# Mutating a minibinder against an actinomycete ATP-binding protein

How can a small protein grip a surface where greasy side chains lie among charged ones, beside a strand whose backbone needs hydrogen-bond partners? This site on an ATP-binding protein from Actinomycetes poses that problem for a 73-residue minibinder. All structures and binding effects here are computed, not measured.

Target sequence: MATVELRFSAQPEHVRTARLVAAAVARRAGVDEAVLDEVRLAVGEACSRAVGLHQAGSISAPVQVQLIEDEKQFSIQVGDESPGSVGSAAGAEDDAESEDEMGLAVISGLVDDVEVSASETGGLIRMTWPTTPQPVQG

Starting binder: DLEENLEIFLEIVSQFDEDLVEELKENNSDDGSDFIEITFDDGSYIEMYPYPSGVYYYFYDSNDELVREIVLR

The two are predicted to dock like this:
């Protein structure tokens, strides 16, 4: 297992860079080239969400991304430091909740293996792809 | 691992096209918080700094010694 950690200032202009980094690492980890567009799009959505959460909450901490290569799979975890539902009224219908559900739905449509969690200290989106059934990847 | 990580660094930099470089040069932060850092398991790392004059990329080994510097303008 190898881990690459990406940290970037919570600014929208760095999301494109995060996509490029993720795709380069994914390709070298053995993710099928046909899937790399999906990797870029899913990472973009996840990172844009994290940036938006940090900016909306006036959180100056960087966005943190872990790119985890395992024997047969590759995972990307996008973490934010925004409190989840702390202090929120259940069932609120404001625009922020609707936009959050839309972004997560986009990611779920792009990535078969997605796990989302949130806590008082932050949220995490974990996306996983199989790496090649061809272990000899140059 | 250092040689493999250097190859990843070069691949990442090679994917910055003119549009992205220009966007980064135009949108550098005024508050001093604008950075990207990539850290590998062996302790080597990449730092990226956008400036109006260009985007600067640095690859360091685990002893903090500069291995490569690239500037895209």
């Amino acid at each position: 297992m190898a881990t690459v950690e990406l940290r970037f200032s919570a600014q929208p202009e760095h999301v494109r860079t995060a996509r490029l980094v993720a795709a380069a690492v994914a390709r070298r980890a053995g993710v099928d080239e046909a899937v790399l567009d999906e990797v870029r799009l899913a990472v973009g959505e996840a990172c844009s969400r994290a940036v938006g959460l940090h900016q909306a909450g006036s959180i100056s901490a960087p966005v943190q991304v872990q790119l985890i290569e395992d024997e047969k799979q590759f995972s990307i975890q996008v973490g934010d430091e925004s409190p989840g539902s702390v202090g929120s009224a259940a069932g609120a219908e404001d625009d922020a909740e609707s936009e959050d559900e839309m972004g997560l739905a986009v990611i779920s449509g792009l990535v078969d293996d997605v796990e989302v969690s949130a806590s008082e200290t932050g949220g995490l989106i974990r996306m996983t792809w199989p790496t090649t059934p061809q272990p000899v990847q140059g | 691992d250092l040689e493999e990580n250097l190859e990843i660094f070069l691949e990442i930099v090679s994917q910055f096209d003119e549009d992205l470089v220009e966007e980064l040069k135009e949108n550098n932060s005024d508050d001093g918080s604008d950075f990207i850092e990539i850290t590998f398991d062996d302790g080597s790392y990449i730092e990226m700094y956008p400036y109006p004059s260009g985007v600067y990329y640095y690859f360091y080994d685990s002893n903090d010694e500069l291995v490569r510097e690239i500037v895209l303008r």

Each variant is made from, and compared with, the best design so far, called the incumbent.

## I36V

Binder Ile36, in the first strand, rests against target Phe8, His14 and Thr17. What happens if it shrinks to valine?

Prediction: The mutation is expected to enhance affinity, and this variant becomes the incumbent. Val36 touches the same residues, so contacts alone do not explain the gain. Valine keeps the branching that suits a strand and may fit more easily.

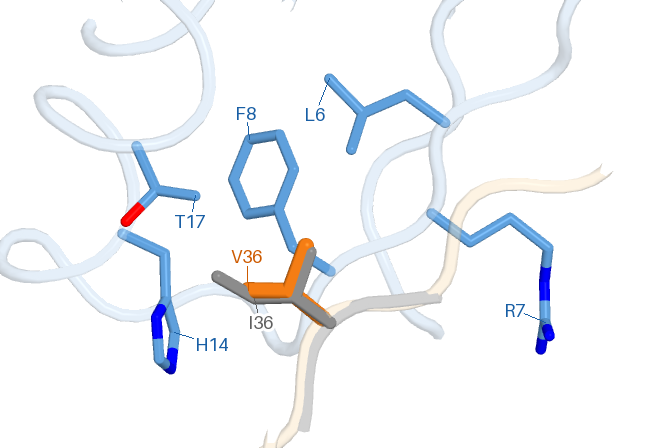
I36V beside target Phe8, His14 and Thr17, with the old side chain gray, the new one orange and target residues blue. Only one of the repeated predictions is pictured each time, with dashes for its possible hydrogen bonds; the text counts only contacts that most of the models share.

## I8L/D34M/T39N/V67L

Binder Ile8 touches target Arg28, Asp34 hydrogen-bonds to target Ser9 and His14, Thr39 pairs with the backbone of target Glu5, and Val67 has no lasting contact. What if they become leucine, methionine, asparagine and leucine?

Prediction: This is a far poorer predicted binder, and the incumbent stays. The binder sits differently: Leu8 meets target Ala2, Met34 lies against target Leu6, Phe8, His14 and Thr17, and Asn39 pairs with target Thr3. Methionine seeking a greasy surface might shift the strand pairing, but no mutation is isolated.

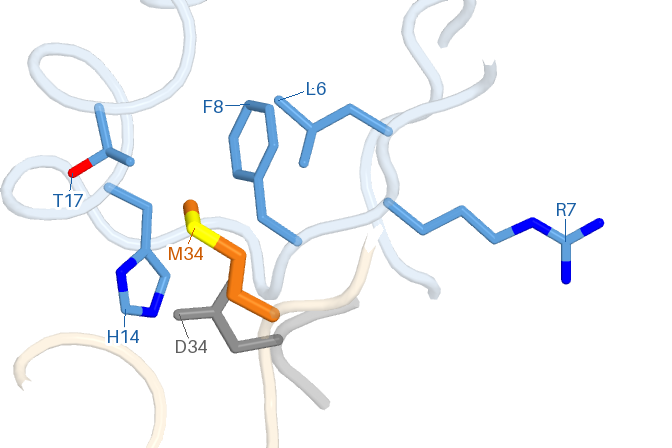
D34M near target Leu6, Phe8, His14 and Thr17, with the old binder laid onto the new pose.

## T39K

Binder Thr39 pairs, backbone to backbone, with target Glu5. Does a positive lysine beside that acid matter?

Prediction: Expected affinity is about the same, and threonine stays. Lys39 keeps the backbone bond but forms no salt bridge, which suggests that the main chain does the work here.

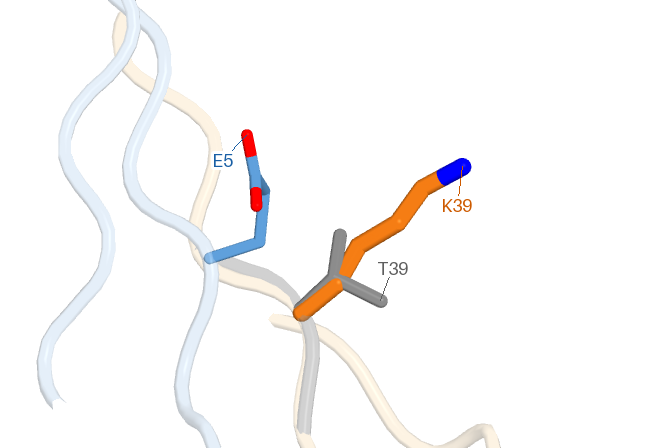
T39K beside target Glu5.

## F35L

Binder Phe35, in a loop, touches target Arg7, Ser9 and Pro62, and its backbone hydrogen-bonds to that serine. How does leucine compare?

Prediction: The predicted effect is neutral, so phenylalanine remains. Leu35 keeps the backbone bonds and still meets target Arg7 and Pro62, although binder Val36 loses touch with target Phe8 and Thr17. An aromatic ring appears unnecessary.

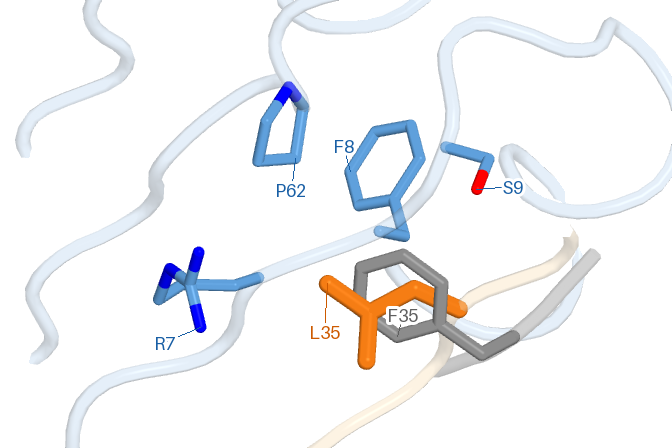
F35L among target Arg7, Phe8, Ser9 and Pro62.

## L20Q

Binder Leu20, on the second helix, leans on target Arg16. What does a polar glutamine do there?

Prediction: Modelled affinity hardly moves, and the mutation is set aside. Gln20 keeps that contact and hydrogen-bonds to target Thr17, while binder Asn5 gains a bond to target Arg28. The new bonds may only repay the cost of taking polar groups out of water.

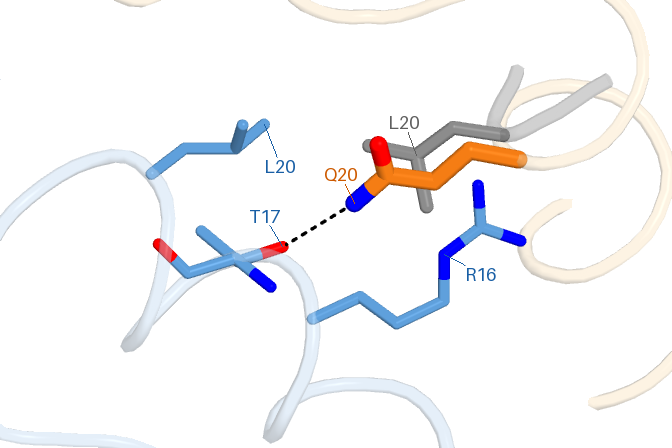
L20Q near target Arg16, Thr17 and Leu20.

## Q15E

Binder Gln15, on the first helix, lies against target Leu20. What if its amide becomes an acid?

Prediction: The variant is a comparable predicted binder and is not kept. Glu15 makes the same contact without gaining a salt bridge, probably using the carbon stem that both side chains share.

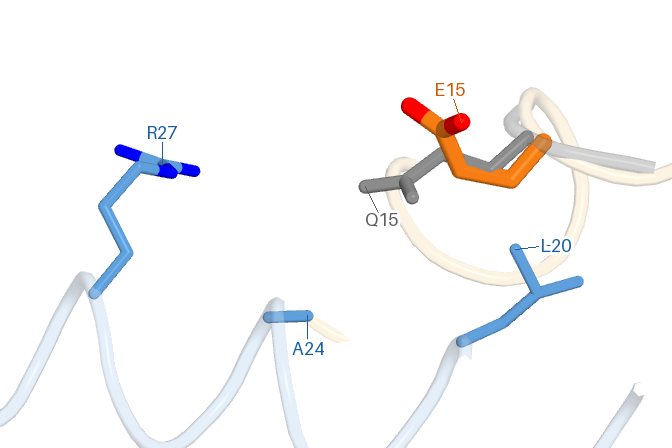
Q15E near target Leu20, Ala24 and Arg27.

## F40Q

Binder Phe40, in the first strand, covers target Val4. How does the design respond to glutamine?

Prediction: No real change in affinity is expected, and Phe40 stays. Gln40 gives up the valine for a hydrogen bond to target Arg28, and binder Ile8 picks up target Ala24. The gains and the loss may cancel.

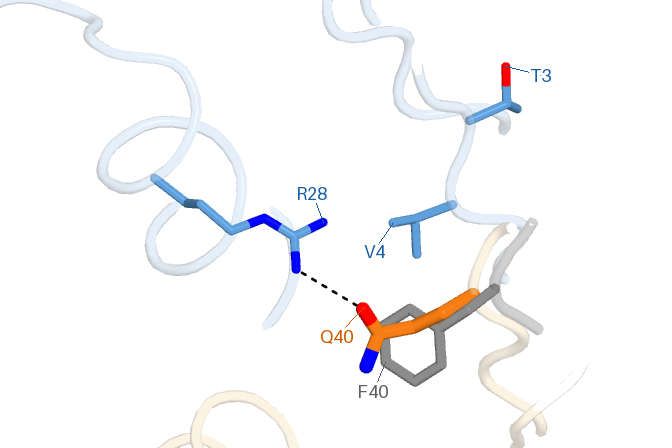
F40Q near target Thr3, Val4 and Arg28.

## D17G

Binder Asp17, in a loop, forms a salt bridge with target Arg16. What follows when glycine removes the side chain?

Prediction: The predicted effect is negligible, and the incumbent stands. Gly17 has no lasting contact with the target. The bridge seems to contribute little, as is common where water competes for the charges.

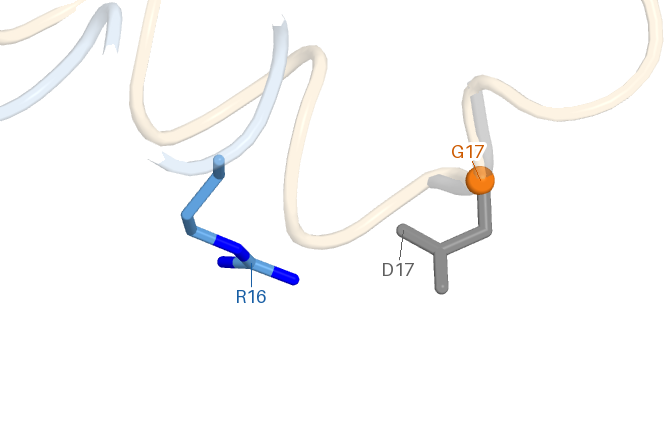
D17G beside target Arg16.

## E11A/I12K/F16L/N27D

Binder Glu11 bridges to target Arg27 and Arg28, Ile12 touches target Val21, Phe16 covers target Thr17 and Leu20, and Asn27 meets target Glu13. What do alanine, lysine, leucine and aspartate do in their places?

Prediction: Together they are expected to reduce affinity sharply, and none is kept. Ala11 and Lys12 disengage, Leu16 only grazes target Leu20, and Asp27 puts negative charge near target Glu13. Binder Gln15, Val36 and Ile38 lose contacts too. Poorer packing against the target helix is a likely cause, though the blame cannot be assigned to one mutation.

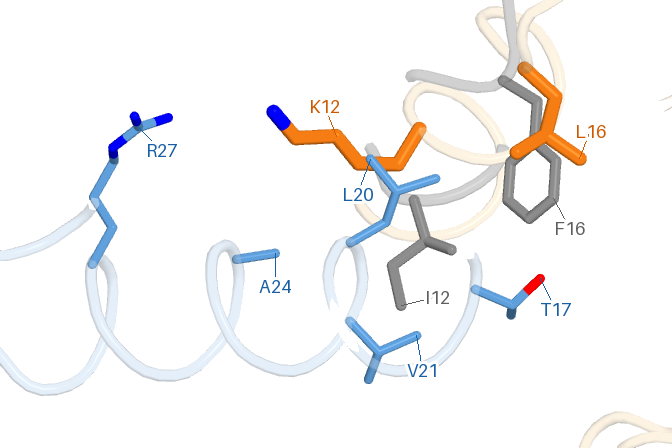
I12K/F16L facing target Thr17, Leu20, Val21, Ala24 and Arg27.

## T39R

Binder Thr39 meets target Glu5 through its backbone. Does arginine, with its long reach, make a difference?

Prediction: Computed affinity stays level, so threonine is retained. Like lysine, Arg39 makes only the backbone bond, and a positive charge seems to add nothing.

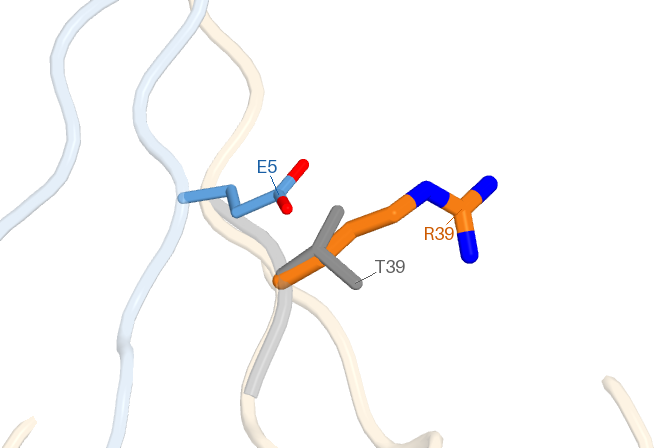
T39R beside target Glu5.

## L20Y

Binder Leu20 rests on target Arg16. What happens with a larger, aromatic tyrosine?

Prediction: The predicted effect is positive, and this variant becomes the incumbent. Tyr20 still lies on the arginine and hydrogen-bonds to the backbone of target Glu13 and to both backbone and side chain of target Thr17. Elsewhere, binder Asn5 and Ile8 gain target Arg28 and Ala24, respectively, while binder Glu23 loses its bridge to target Arg16 and binder Asp41 its packing with target Ala2. Since glutamine also reaches the threonine without benefit, the advantage may come from a rigid ring that packs while holding its hydroxyl against the target backbone.

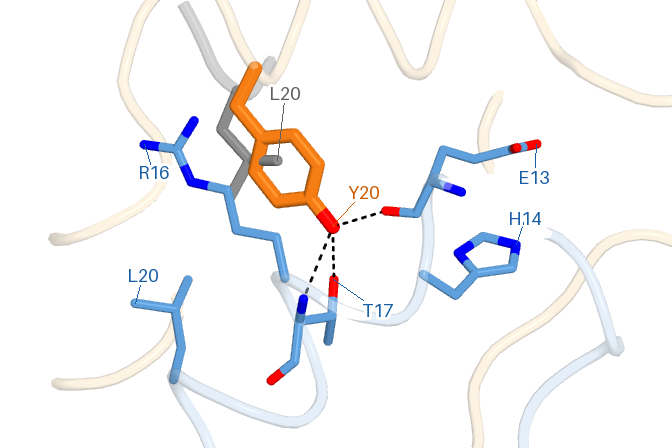
L20Y among target Glu13, Arg16 and Thr17.

## Y57L

Binder Tyr57, in the third strand, has no persistent contact with the target. Does leucine there matter?

Prediction: Affinity is expected to be essentially unchanged, and the incumbent holds. Leu57 does not engage the target either, which probably explains the result, although binder Val36 slips away from target Thr17.

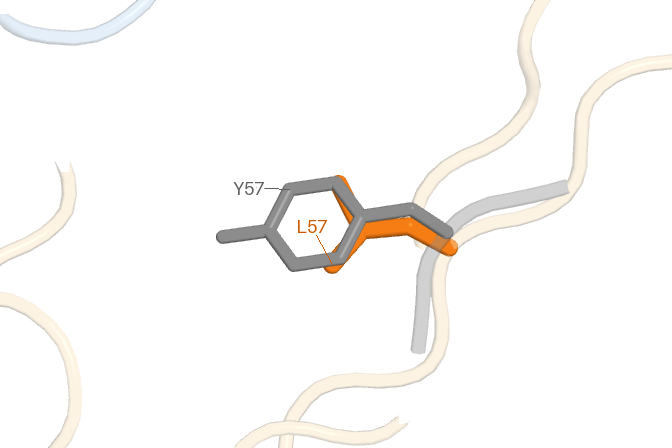
Y57L, with no target residue close enough to draw.

## E3M/E22Q/N28G/Y57L

Binder Glu3 and Glu22 lie in helices, Asn28 in a loop and Tyr57 in a strand, none in lasting contact with the target. What if they become methionine, glutamine, glycine and leucine?

Prediction: This is a better predicted binder, and all four mutations pass into the incumbent. None of the new residues engages the target. Among the shifts elsewhere, binder Ile12 gains packing with target Leu20 and binder Phe35 with target Ser9, while binder Ile8 leaves target Ala24 and binder Glu23 nears the like-charged target Glu13. These contacts offer no clear explanation. Reduced negative charge or a more relaxed loop might help, and Y57L alone is not enough.

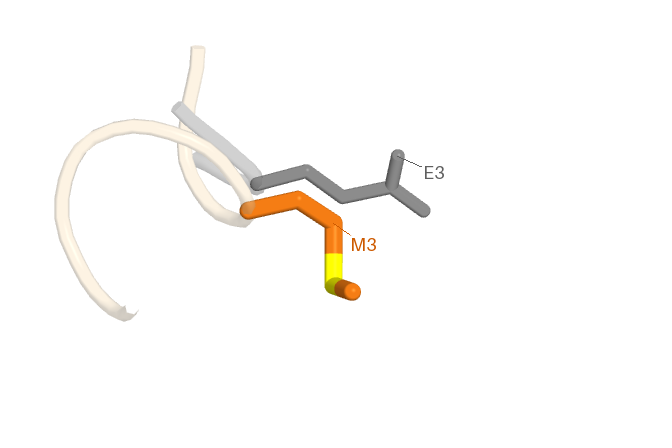
E3M, with no target residue close enough to draw.

## E37Q

Binder Glu37, in the first strand, holds target Arg7 by both backbone pairing and a salt bridge. What is the effect of an uncharged glutamine?

Prediction: The predicted effect is about nil, and glutamate stays. Gln37 loses the bridge but keeps the pairing, so the charge appears dispensable.

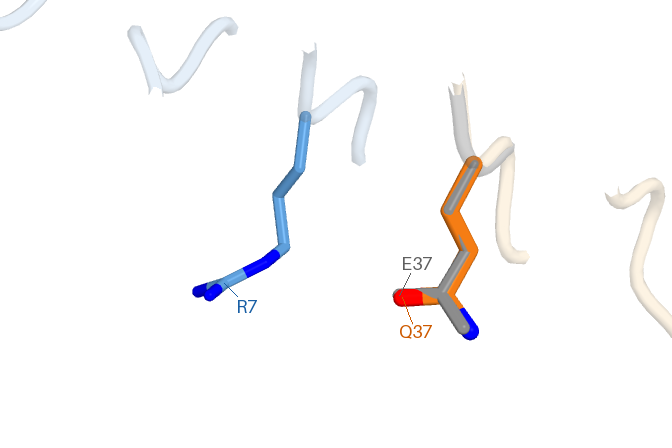
E37Q beside target Arg7.

## I12E/L24M/E37T/P50R

Binder Ile12 sits against target Leu20 and Val21, Leu24 touches target Glu13, Glu37 bridges to target Arg7, and Pro50 just brushes target His14. How do glutamate, methionine, threonine and arginine fare?

Prediction: The predicted effect is strongly negative, and the set is dropped. Glu12 stays on the same greasy residues and hydrogen-bonds to the backbone of target Val21. Met24 disengages, Thr37 keeps only backbone pairing, and binder Phe16 leaves target Thr17. Arg50 gains a salt bridge to target Glu13. Burying an acid at position 12 plausibly outweighs that gain, though this mutation is not tested alone.

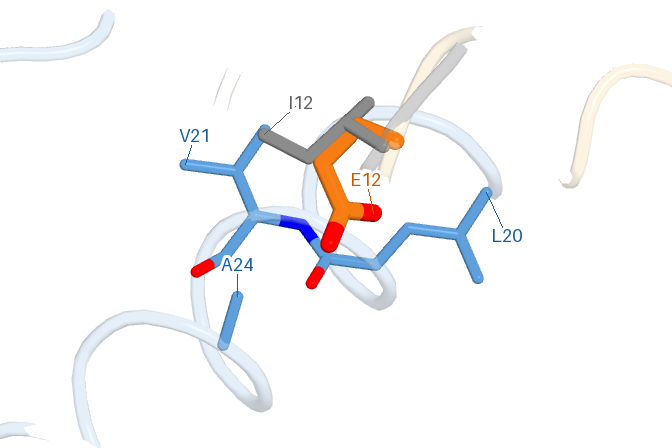
I12E facing target Leu20, Val21 and Ala24.

## N5E

Binder Asn5, on the first helix, hydrogen-bonds to target Arg28. What if glutamate offers an opposite charge?

Prediction: Expected affinity is much the same, so asparagine remains. Glu5 forms a salt bridge with the arginine, apparently worth about as much as the bond it replaces.

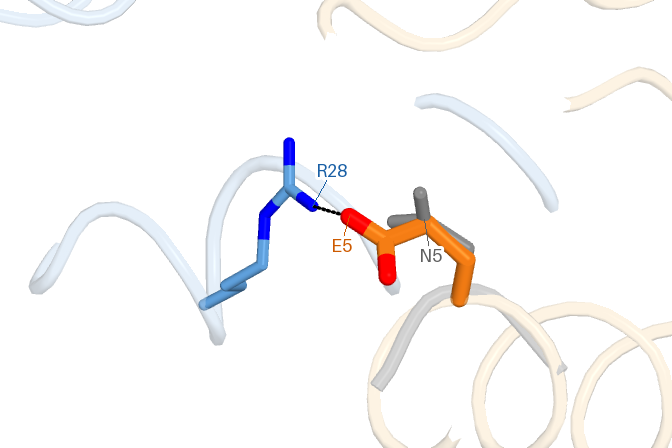
N5E beside target Arg28.

## T39F

Binder Thr39 is still paired with the backbone of target Glu5. What does a bulky phenylalanine change?

Prediction: The variant is an equivalent predicted binder and is not adopted. Phe39 preserves the pairing, again suggesting that the side chain matters little. Binder Glu11 replaces Asn5 as a partner of target Arg28, and binder Phe35 shifts from target Arg7 to target Phe8.

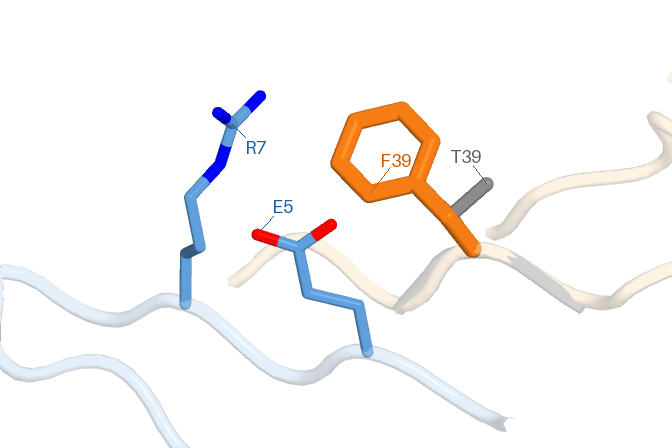
T39F near target Glu5 and Arg7.

## E3M/L20Y/E22Q/N28G/I36V/Y57L

The best design overall carries these six mutations. It is a far better predicted binder than the start, and its interface is modelled with confidence.

Final binder: DLMENLEIFLEIVSQFDEDYVQELKENGSDDGSDFVEITFDDGSYIEMYPYPSGVYLYFYDSNDELVREIVLR

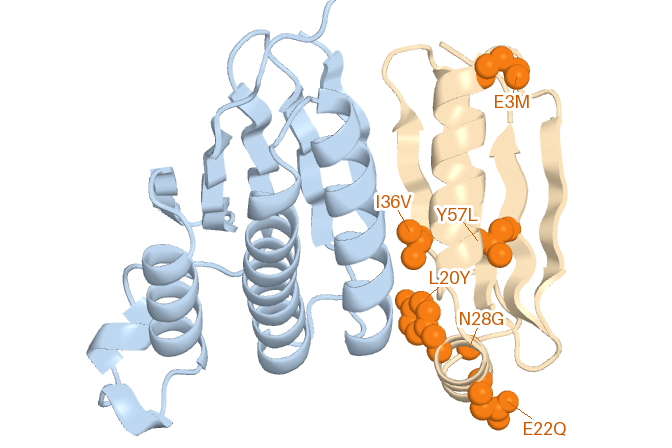
The final complex, with the target pale blue, the binder pale orange and side chains that differ from the start as orange spheres.

## What does this target want from a binder?

The predictions favor a binder whose backbone at positions 35, 37, 39 and 41 pairs with target Ser9, Arg7, Glu5 and Thr3. The side chains at 35, 37 and 39 tolerate the single mutations tried. Between them, valine is preferred to isoleucine at 36, against target Phe8 and His14, while binder Ile38 covers target Leu6 and Val21.

Along the target helix, they favor hydrophobic residues at binder positions 12 and 16, over target Thr17, Leu20 and Val21, and a tyrosine at binder position 20 that both packs and hydrogen-bonds. Individual salt bridges from binder positions 5, 17 and 37 make little predicted difference.

The changes to avoid appear to be a charge at binder position 12 and a greasy replacement for the hydrogen-bonding binder Asp34, although both warnings are inferred from variants with several mutations.